# Fitting a minibinder to an actinomycete DUF4440 protein

The target is a DUF4440 domain-containing protein from Actinomycetes. Its binding site comprises a largely hydrophobic hollow, formed by strands and flanking helices, and a neighboring surface of strands and loops with several charged side chains.

Target sequence: MPDSEREAELLDAERTLQAAQRAGDVAALDQLLVDQLIAIGPQGGKHTKREDLAAHRDRTSVIEELVEEELDLLVVGSTGVTFFLGRVAGVFDGGPFAARLRYTRTWIHDDAHGWRVLAAHISPV

The starting design is a 72-residue minibinder: GELLSLEELFRRVKLLIQAGDIEEYARLYRENSELFRENSEAFRERFYGNNREFFEEVFRENSDFYDGFPFI

The predicted pose of the binder on its target:
Amino acid sequence: MPDSEREAELLDAERTLQAAQRAGDVAALDQLLVDQLIAIGPQGGKHTKREDLAAHRDRTSVIEELVEEELDLLVVGSTGVTFFLGRVAGVFDGGPFAARLRYTRTWIHDDAHGWRVLAAHISPV
Amino acid sequence: GELLSLEELFRRVKLLIQAGDIEEYARLYRENSELFRENSEAFRERFYGNNREFFEEVFRENSDFYDGFPFI
């Protein structure tokens, strides 16, 4: 698959991920995240796919607004990186949450699954 | 710091948001975290949609407040 087609598919995958997050769609998130995923949160903690899915499933993390302000993409072969800047609001761990955040998401591509997130790093702005 | 009813807690939150008092809100939340957690949906419905800038500033100045739970 040419890099240009993979880039268009990565953009679609990123926006599909955002929609799944807004909806709390555990099944969609499960398909978009590799099982080995590690994410670094805004306070530097390490978190797993299992923890993320559980937060949505148990509603300890509920996203009510997610607004993309900027998005940049890089694709090299089967590796992709998205750079998201946006505003996120909802409820986390029982309290209201609103923040402007930068994400770096590392994605991997294979023909069987398309694009899936391997790693993420989230920083407050 | 006595036990607060949910109604009194939400009344205090409303006043602190109106005053823009980030530090006192953060203190109120820390002191009553279980009550906030138990009533998160009601809290969200009452305060969230019209006060996003306030809560963004709370996060910006008190990021440890949310104790490291990310969404990916």

All structures and binding outcomes here come from a model's predictions, not from measurements.

At the start, the binder's second and third helices lie against the target loop around Gly94 and Pro96. Binder residues Arg44, Arg52 and Glu56 form salt bridges with target Glu64, Glu65 and Arg87, respectively. After the third helix, a C-terminal tail runs into the hollow.

Each round edits the parent, the best design so far, and is compared with it. Residues belong to the binder unless identified as the target's.

## The third helix and the tail

Round 1 makes F59P, and predicted affinity falls. In the parent, Phe59 reaches from the third helix into a patch formed by target Pro42, Phe97, Ala99, Leu101 and Pro124. With proline, the model cannot place the binder reliably, so there are no new contacts to read. Proline removes the aromatic ring and lacks the backbone NH that a helix uses for hydrogen bonding, and either loss could matter.

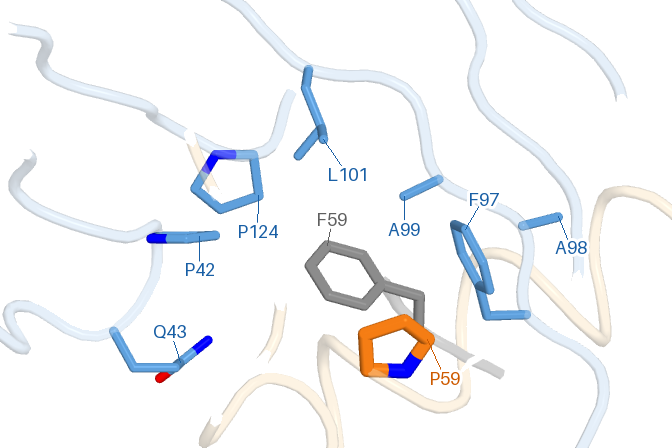
F59P beside target Pro42, Phe97 and Leu101, with the old side chain gray, the new one orange and target residues blue. Each close-up shows one of several predicted models, with close polar atoms joined by dashes; some don't hold up in repeat predictions, and the text doesn't count them.

Round 2 pairs S63P with F71I, both in the tail, and scores about level with the parent. Pro63 keeps the backbone hydrogen bond to target Gln43 and adds some packing there. Ile71 retains the backbone bond to target Tyr103 but gives up the ring's packing against target Phe92, Phe97, Leu101 and Tyr103. Either that packing is dispensable or the edits offset each other. Neither is kept.

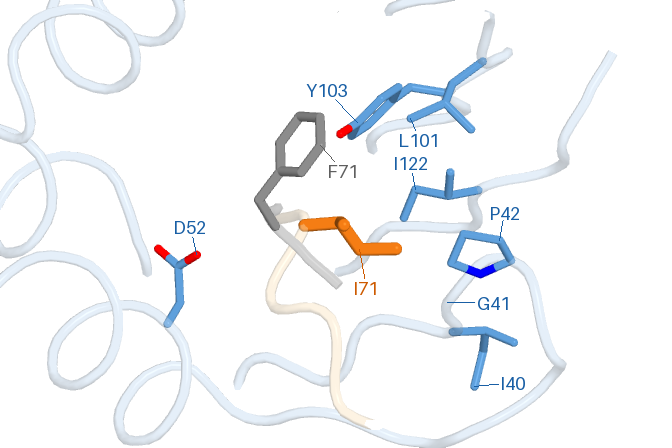
F71I with target Pro42, Leu101, Tyr103 and Ile122.

In round 3, F55L and F71I together leave predicted affinity essentially unchanged. On the third helix, Phe55 rests on target Pro96, while leucine also reaches target Phe97 and Ala98. Ile71 now loses both the ring's contacts and the backbone bond, settling against target Ile63. The same substitution has landed in different places, which suggests a loosely positioned tail. The parent stays.

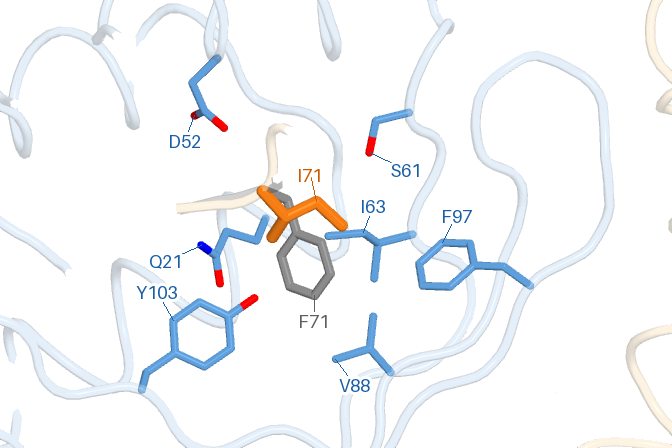
F71I with target Ile63, Phe97 and Tyr103.

Round 4 combines F55L with R60N, and the calculation has no real preference between this and the parent. Leu55 again spreads across target Pro96, Phe97 and Ala98. Further along the helix, Arg60 only grazes target Val125, and asparagine is similarly marginal beside target Pro124 and Val125. Elsewhere, Tyr29 gains a hydrogen bond to the target backbone and Tyr66 loses one. The edits are set aside.

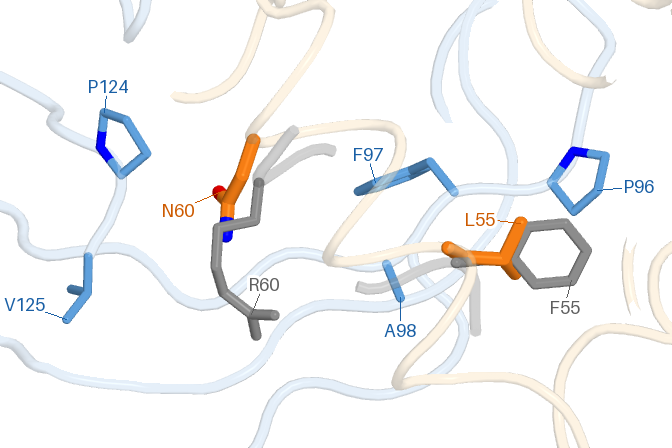
F55L and R60N with target Pro96, Phe97, Ala98, Pro124 and Val125.

## Around the target's Phe92 to Phe97 segment

Round 5 introduces S33R and D64E, and predicted affinity rises. Ser33, on the second helix, has no stable partner, whereas arginine is long enough to lie against target Asp93 and form a salt bridge. Arg37 also shifts toward that aspartate. In the tail, position 64 only brushes target Gln43 with either acid. The new charge pair is the more visible explanation, but the edits are not tested apart. Both go forward.

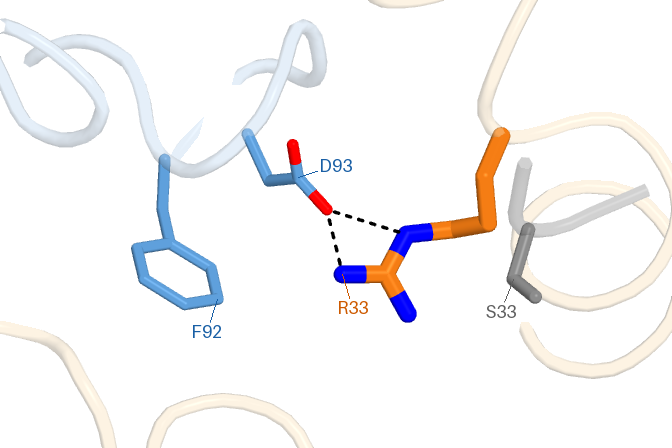
S33R with target Phe92 and Asp93.

With F55L and S63L, round 6 scores above this new parent. Leu55 keeps the contact with target Pro96 and adds target Ala98. Ser63 by now only skims the surface, while leucine packs against target Pro42, Gln43 and Pro124, next to the patch that holds Phe59. Proline rings are good partners for an aliphatic side chain. Since F55L brought no gain in its earlier pairings, S63L may be the larger contributor, though this round cannot establish that. Both are kept.

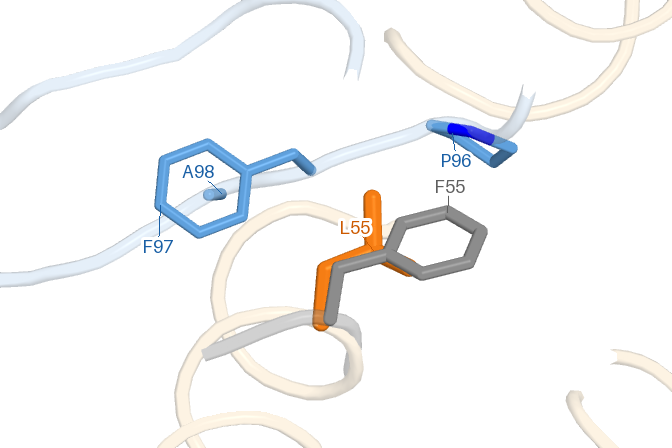
F55L with target Pro96, Phe97 and Ala98.

Round 7 tries F69W, which by the model is about as likely to bind as the parent. In the tail, Phe69 lies among target Ser61, Val62, Ile63, Val88, Phe92 and Phe97. Tryptophan keeps the aromatic partners, exchanges the others for target Pro42 and Leu101, and hydrogen-bonds to target Tyr103. The hollow seems to accept either ring, and phenylalanine remains.

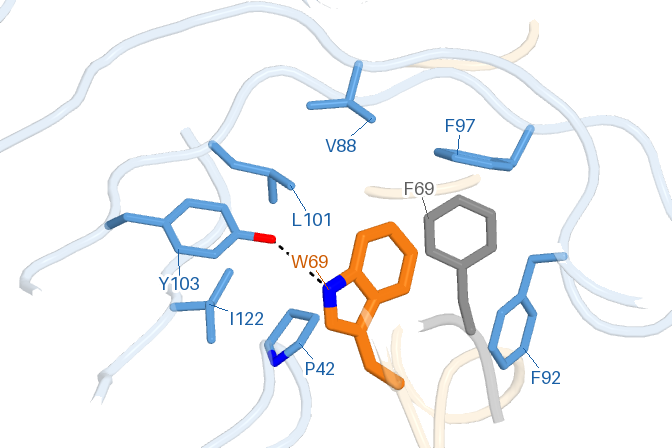
F69W among target Pro42, Phe92, Phe97, Leu101 and Tyr103.

Round 8, Y48G, is favored by the calculation and becomes the parent. Tyr48, in the loop between the second and third helices, packs against target Gly90 and Pro96 and hydrogen-bonds to the backbone of the former. Glycine retains only a faint touch on target Pro96, while Arg44 gains packing on target Val91. The contacts alone do not explain the gain. Glycine can adopt backbone angles that are difficult for other residues, so it may ease the turn between the helices.

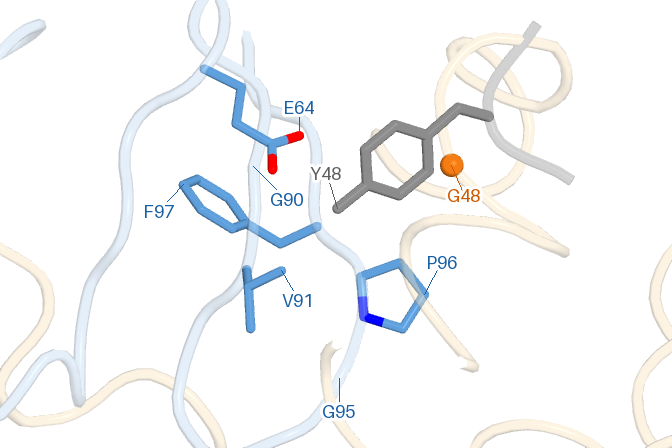
Y48G near target Gly90, Val91 and Pro96.

## The base of the tail and the second helix

Round 9 makes L63E, and predicted affinity falls sharply. Glutamate still reaches target Gln43 and Pro124 but loses leucine's contact with target Pro42, and Arg60 loses a hydrogen bond to the backbone of target Val125. A likely cost is taking a carboxylate partly out of water with no positive partner, a penalty that serine, proline and leucine avoid. Leu63 stays.

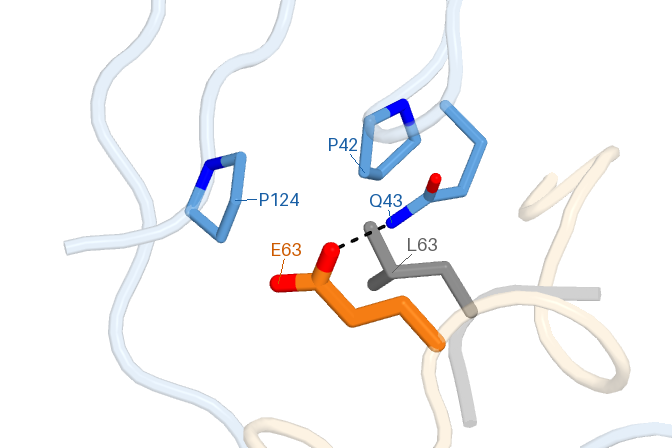
L63E with target Pro42, Gln43 and Pro124.

E41Y, in round 10, scores below the parent and is dropped. Neither glutamate nor tyrosine makes a lasting target contact from this position on the second helix. Elsewhere, Tyr29 loses its hydrogen bond to the backbone of target Asp93, and Asp67 its packing on target Gln43. The effect appears indirect, and its cause is unclear.

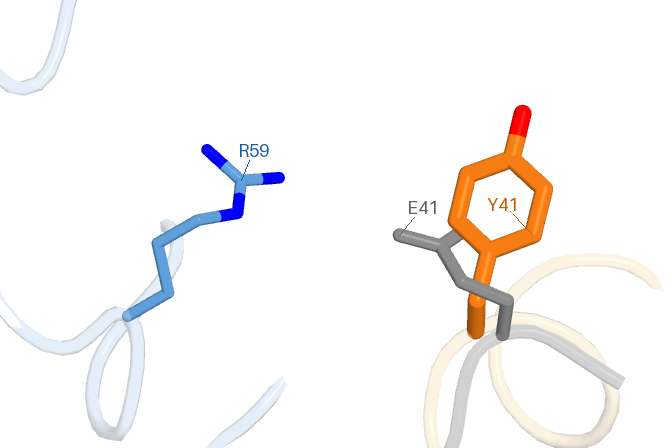
E41Y with target Arg59.

## The hollow and the adjoining hydrophobic patch

Round 11 tests F71I alone, and the design is more likely to bind, by the model. In the current parent, Phe71 is no longer packed as it was at the start, and only grazes target Asp52, Tyr103 and Ile122. Isoleucine fits against target Ala39, His47, Asp52 and Ile122, and its backbone hydrogen-bonds to that aspartate. The compact, branched side chain apparently suits the tail's present position. Rounds 2 and 3 had a different parent and accompanying edits, either of which could explain why they showed no gain. Ile71 is carried forward.

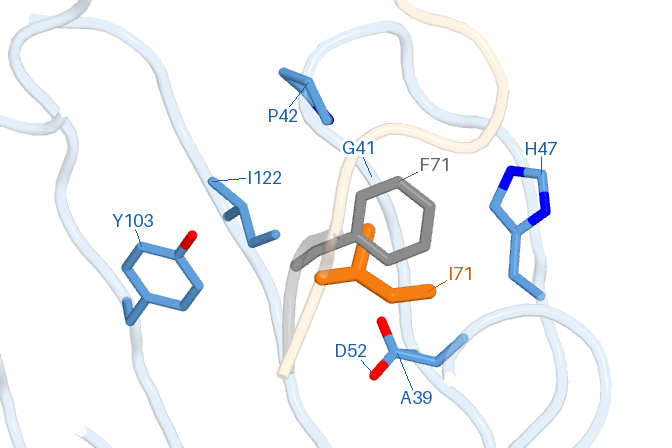
F71I with target Ala39, His47, Asp52 and Ile122.

Round 12 brings F59L, which the calculation strongly disfavors. Leucine holds on to target Phe97 and Ala99 but no longer reaches target Pro42, Leu101 or Pro124. Leu63 also comes away from target Pro42, and Asp67 loses its hydrogen bond to target His47. Leucine is hydrophobic and comfortable in a helix, so the result points to the size and shape of the ring as what this patch needs. Phe59 is retained.

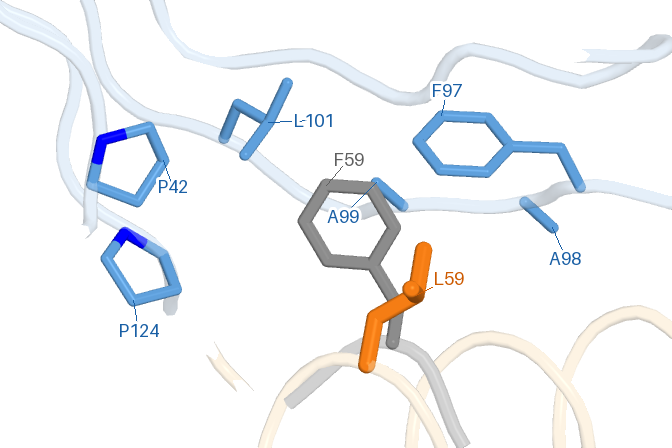
F59L with target Pro42, Phe97, Ala99, Leu101 and Pro124.

Round 13 joins F43L to P70R, and predicted affinity falls. Position 43, on the second helix, hardly meets target Gly94 and Pro96 with either side chain. Pro70 sits against target Ser61 and Phe92, with a backbone hydrogen bond to target Tyr103. Arginine trades these for packing on target His47 and Glu51 and a bond to the latter's backbone. The rearranged tail is the likelier cause, although the pairing leaves that uncertain. Neither edit is adopted.

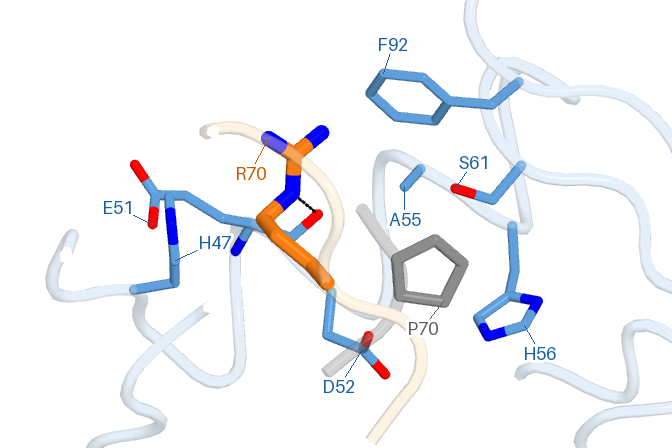
P70R with target His47, Glu51, Ser61 and Phe92.

In round 14, P70H scores far below the parent. Histidine likewise leaves proline's partners, moving to target His47, Glu51 and Asp52 and hydrogen-bonding to the backbone of both acids. These new bonds do not make up for what is lost. Proline restricts its own backbone, and plausibly holds the tail in a shape that neither replacement maintains, so Pro70 stays.

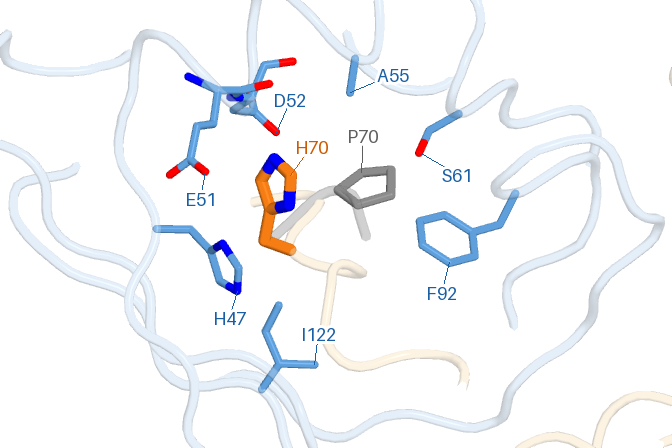
P70H with target His47, Glu51, Asp52, Ser61 and Phe92.

## The periphery and the length of the tail

Round 15 makes E64R, and the design is much less likely to bind, by the model. The binder's Glu64 has only a glancing contact with target Gln43, and arginine has no steady one. Asp67 again loses its bond to target His47. Direct contacts cannot account for so large a drop. Reversing a charge that was negative with both aspartate and glutamate may alter how the tail folds. The edit is discarded.

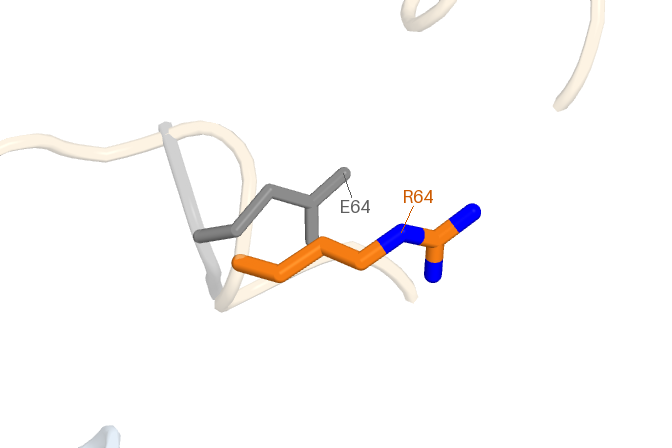
E64R, with no target residue near enough to be drawn.

Round 16 combines S5N and E53P, and predicted affinity holds about steady. Neither position engages the target before or after, with position 5 in the N-terminal loop and position 53 early in the third helix. Proline is generally easier to accommodate near the start of a helix, which, along with the lack of contacts to lose, may explain the contrast with F59P. The parent is unchanged.

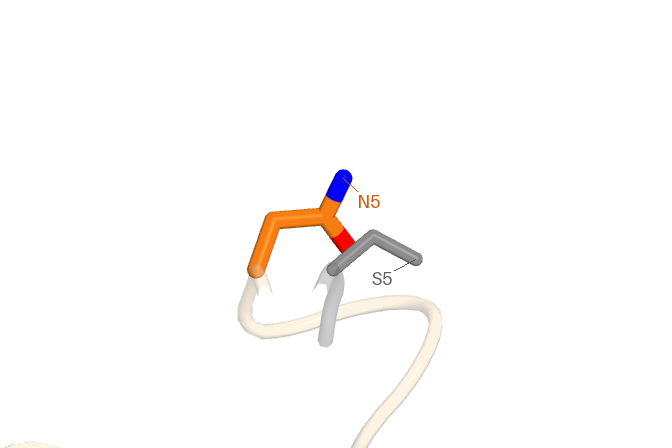
S5N, with no target residue within drawing range.

F69D, the edit in round 17, sends predicted affinity down steeply. Phe69 in this parent nestles against target Pro42, Phe92, Phe97 and Leu101, whereas aspartate makes only light contact with target His47 and Phe92. Given that tryptophan was tolerated, the position seems to need a large hydrophobic surface, which a short, charged side chain cannot supply. Phe69 is kept.

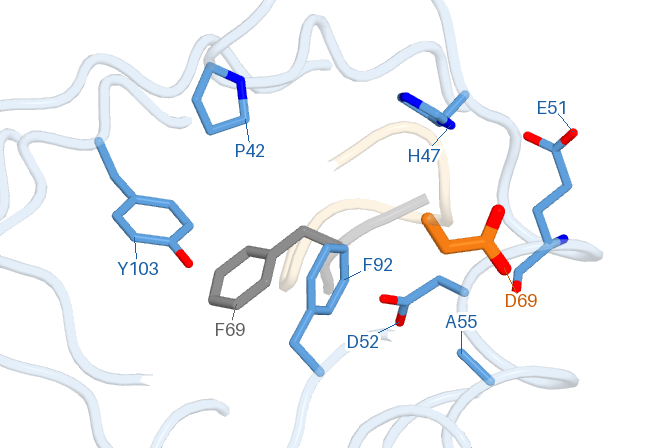
F69D with target Pro42, His47, Phe92 and Tyr103.

Round 18 puts F43L with E53P and scores roughly even with the parent, which stays. Leu43, like phenylalanine, is at the fringe of target Gly94 and Pro96, and position 53 remains out of contact. This tolerance of F43L supports the inference that P70R was the trouble in round 13.

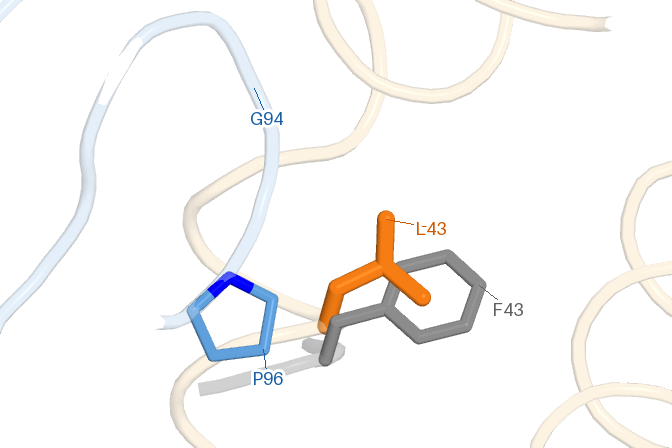
F43L with target Gly94 and Pro96.

Round 19 applies L63E to the parent that now carries Ile71, and it is heavily disfavored by the calculation. Of leucine's partners, target Pro42, Gln43 and Pro124, glutamate keeps only the glutamine. The bond from Asp67 to target His47 also disappears. A similar result in two parents strengthens the case that this nonpolar spot is a poor place for a carboxylate, and the edit is dropped.

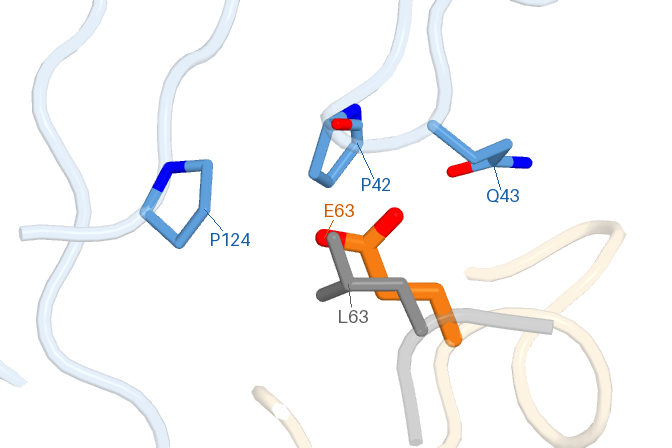
L63E beside target Pro42, Gln43 and Pro124.

## The whole interface

The best design is the one from round 11, carrying S33R, Y48G, F55L, S63L, D64E and F71I. It scores far above the starting design, and its interface is predicted with confidence.

Final sequence: GELLSLEELFRRVKLLIQAGDIEEYARLYRENRELFRENSEAFRERFGGNNREFLEEVFRENLEFYDGFPII

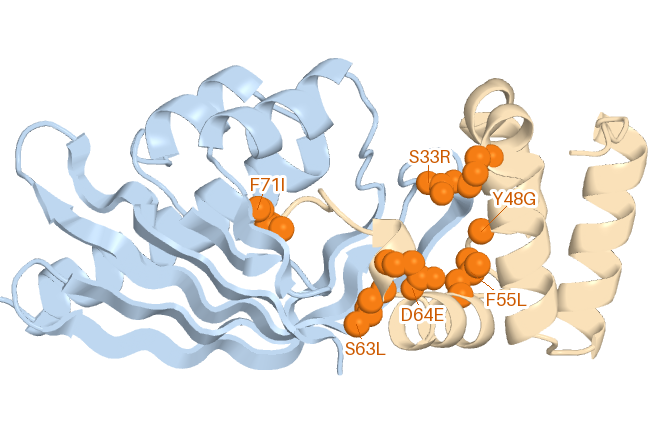
The final complex, with the target pale blue, the binder pale orange and the side chains that differ from the start as orange spheres.

The predictions favor a binder built around a hydrophobic center. Phe59 spans the target patch from Phe97 to Pro42 and Pro124, and even leucine is a poor substitute. Beside it, leucine at 63 covers the same target prolines, and an aromatic ring at 69, phenylalanine or tryptophan, meets target Phe92 and Phe97. Proline is preferred at 70 and, with the tail in its final arrangement, isoleucine at 71. Ile72, never varied, rests against target Leu17, Leu33 and Leu37.

Around this center, the favored design matches the target's charges: Arg33 and Arg37 with target Asp93, Arg44 with target Glu64, Arg52 with target Glu65, and Glu56 with target Arg87. None of these pairs is tested in isolation. The predictions also prefer glycine to tyrosine at 48, while position 55 appears to accept leucine or phenylalanine. The hydrogen bond from Asp67 to target His47 is lost or altered in every disfavored design after round 11, so it may be worth preserving, though this is only a correlation.

The calculation argues against acids at 63 or 69, proline or leucine at 59, and arginine or histidine at 70. It also disfavors replacing the binder's Glu41 with tyrosine or its Glu64 with arginine, so a position with little or no target contact is not necessarily free to change.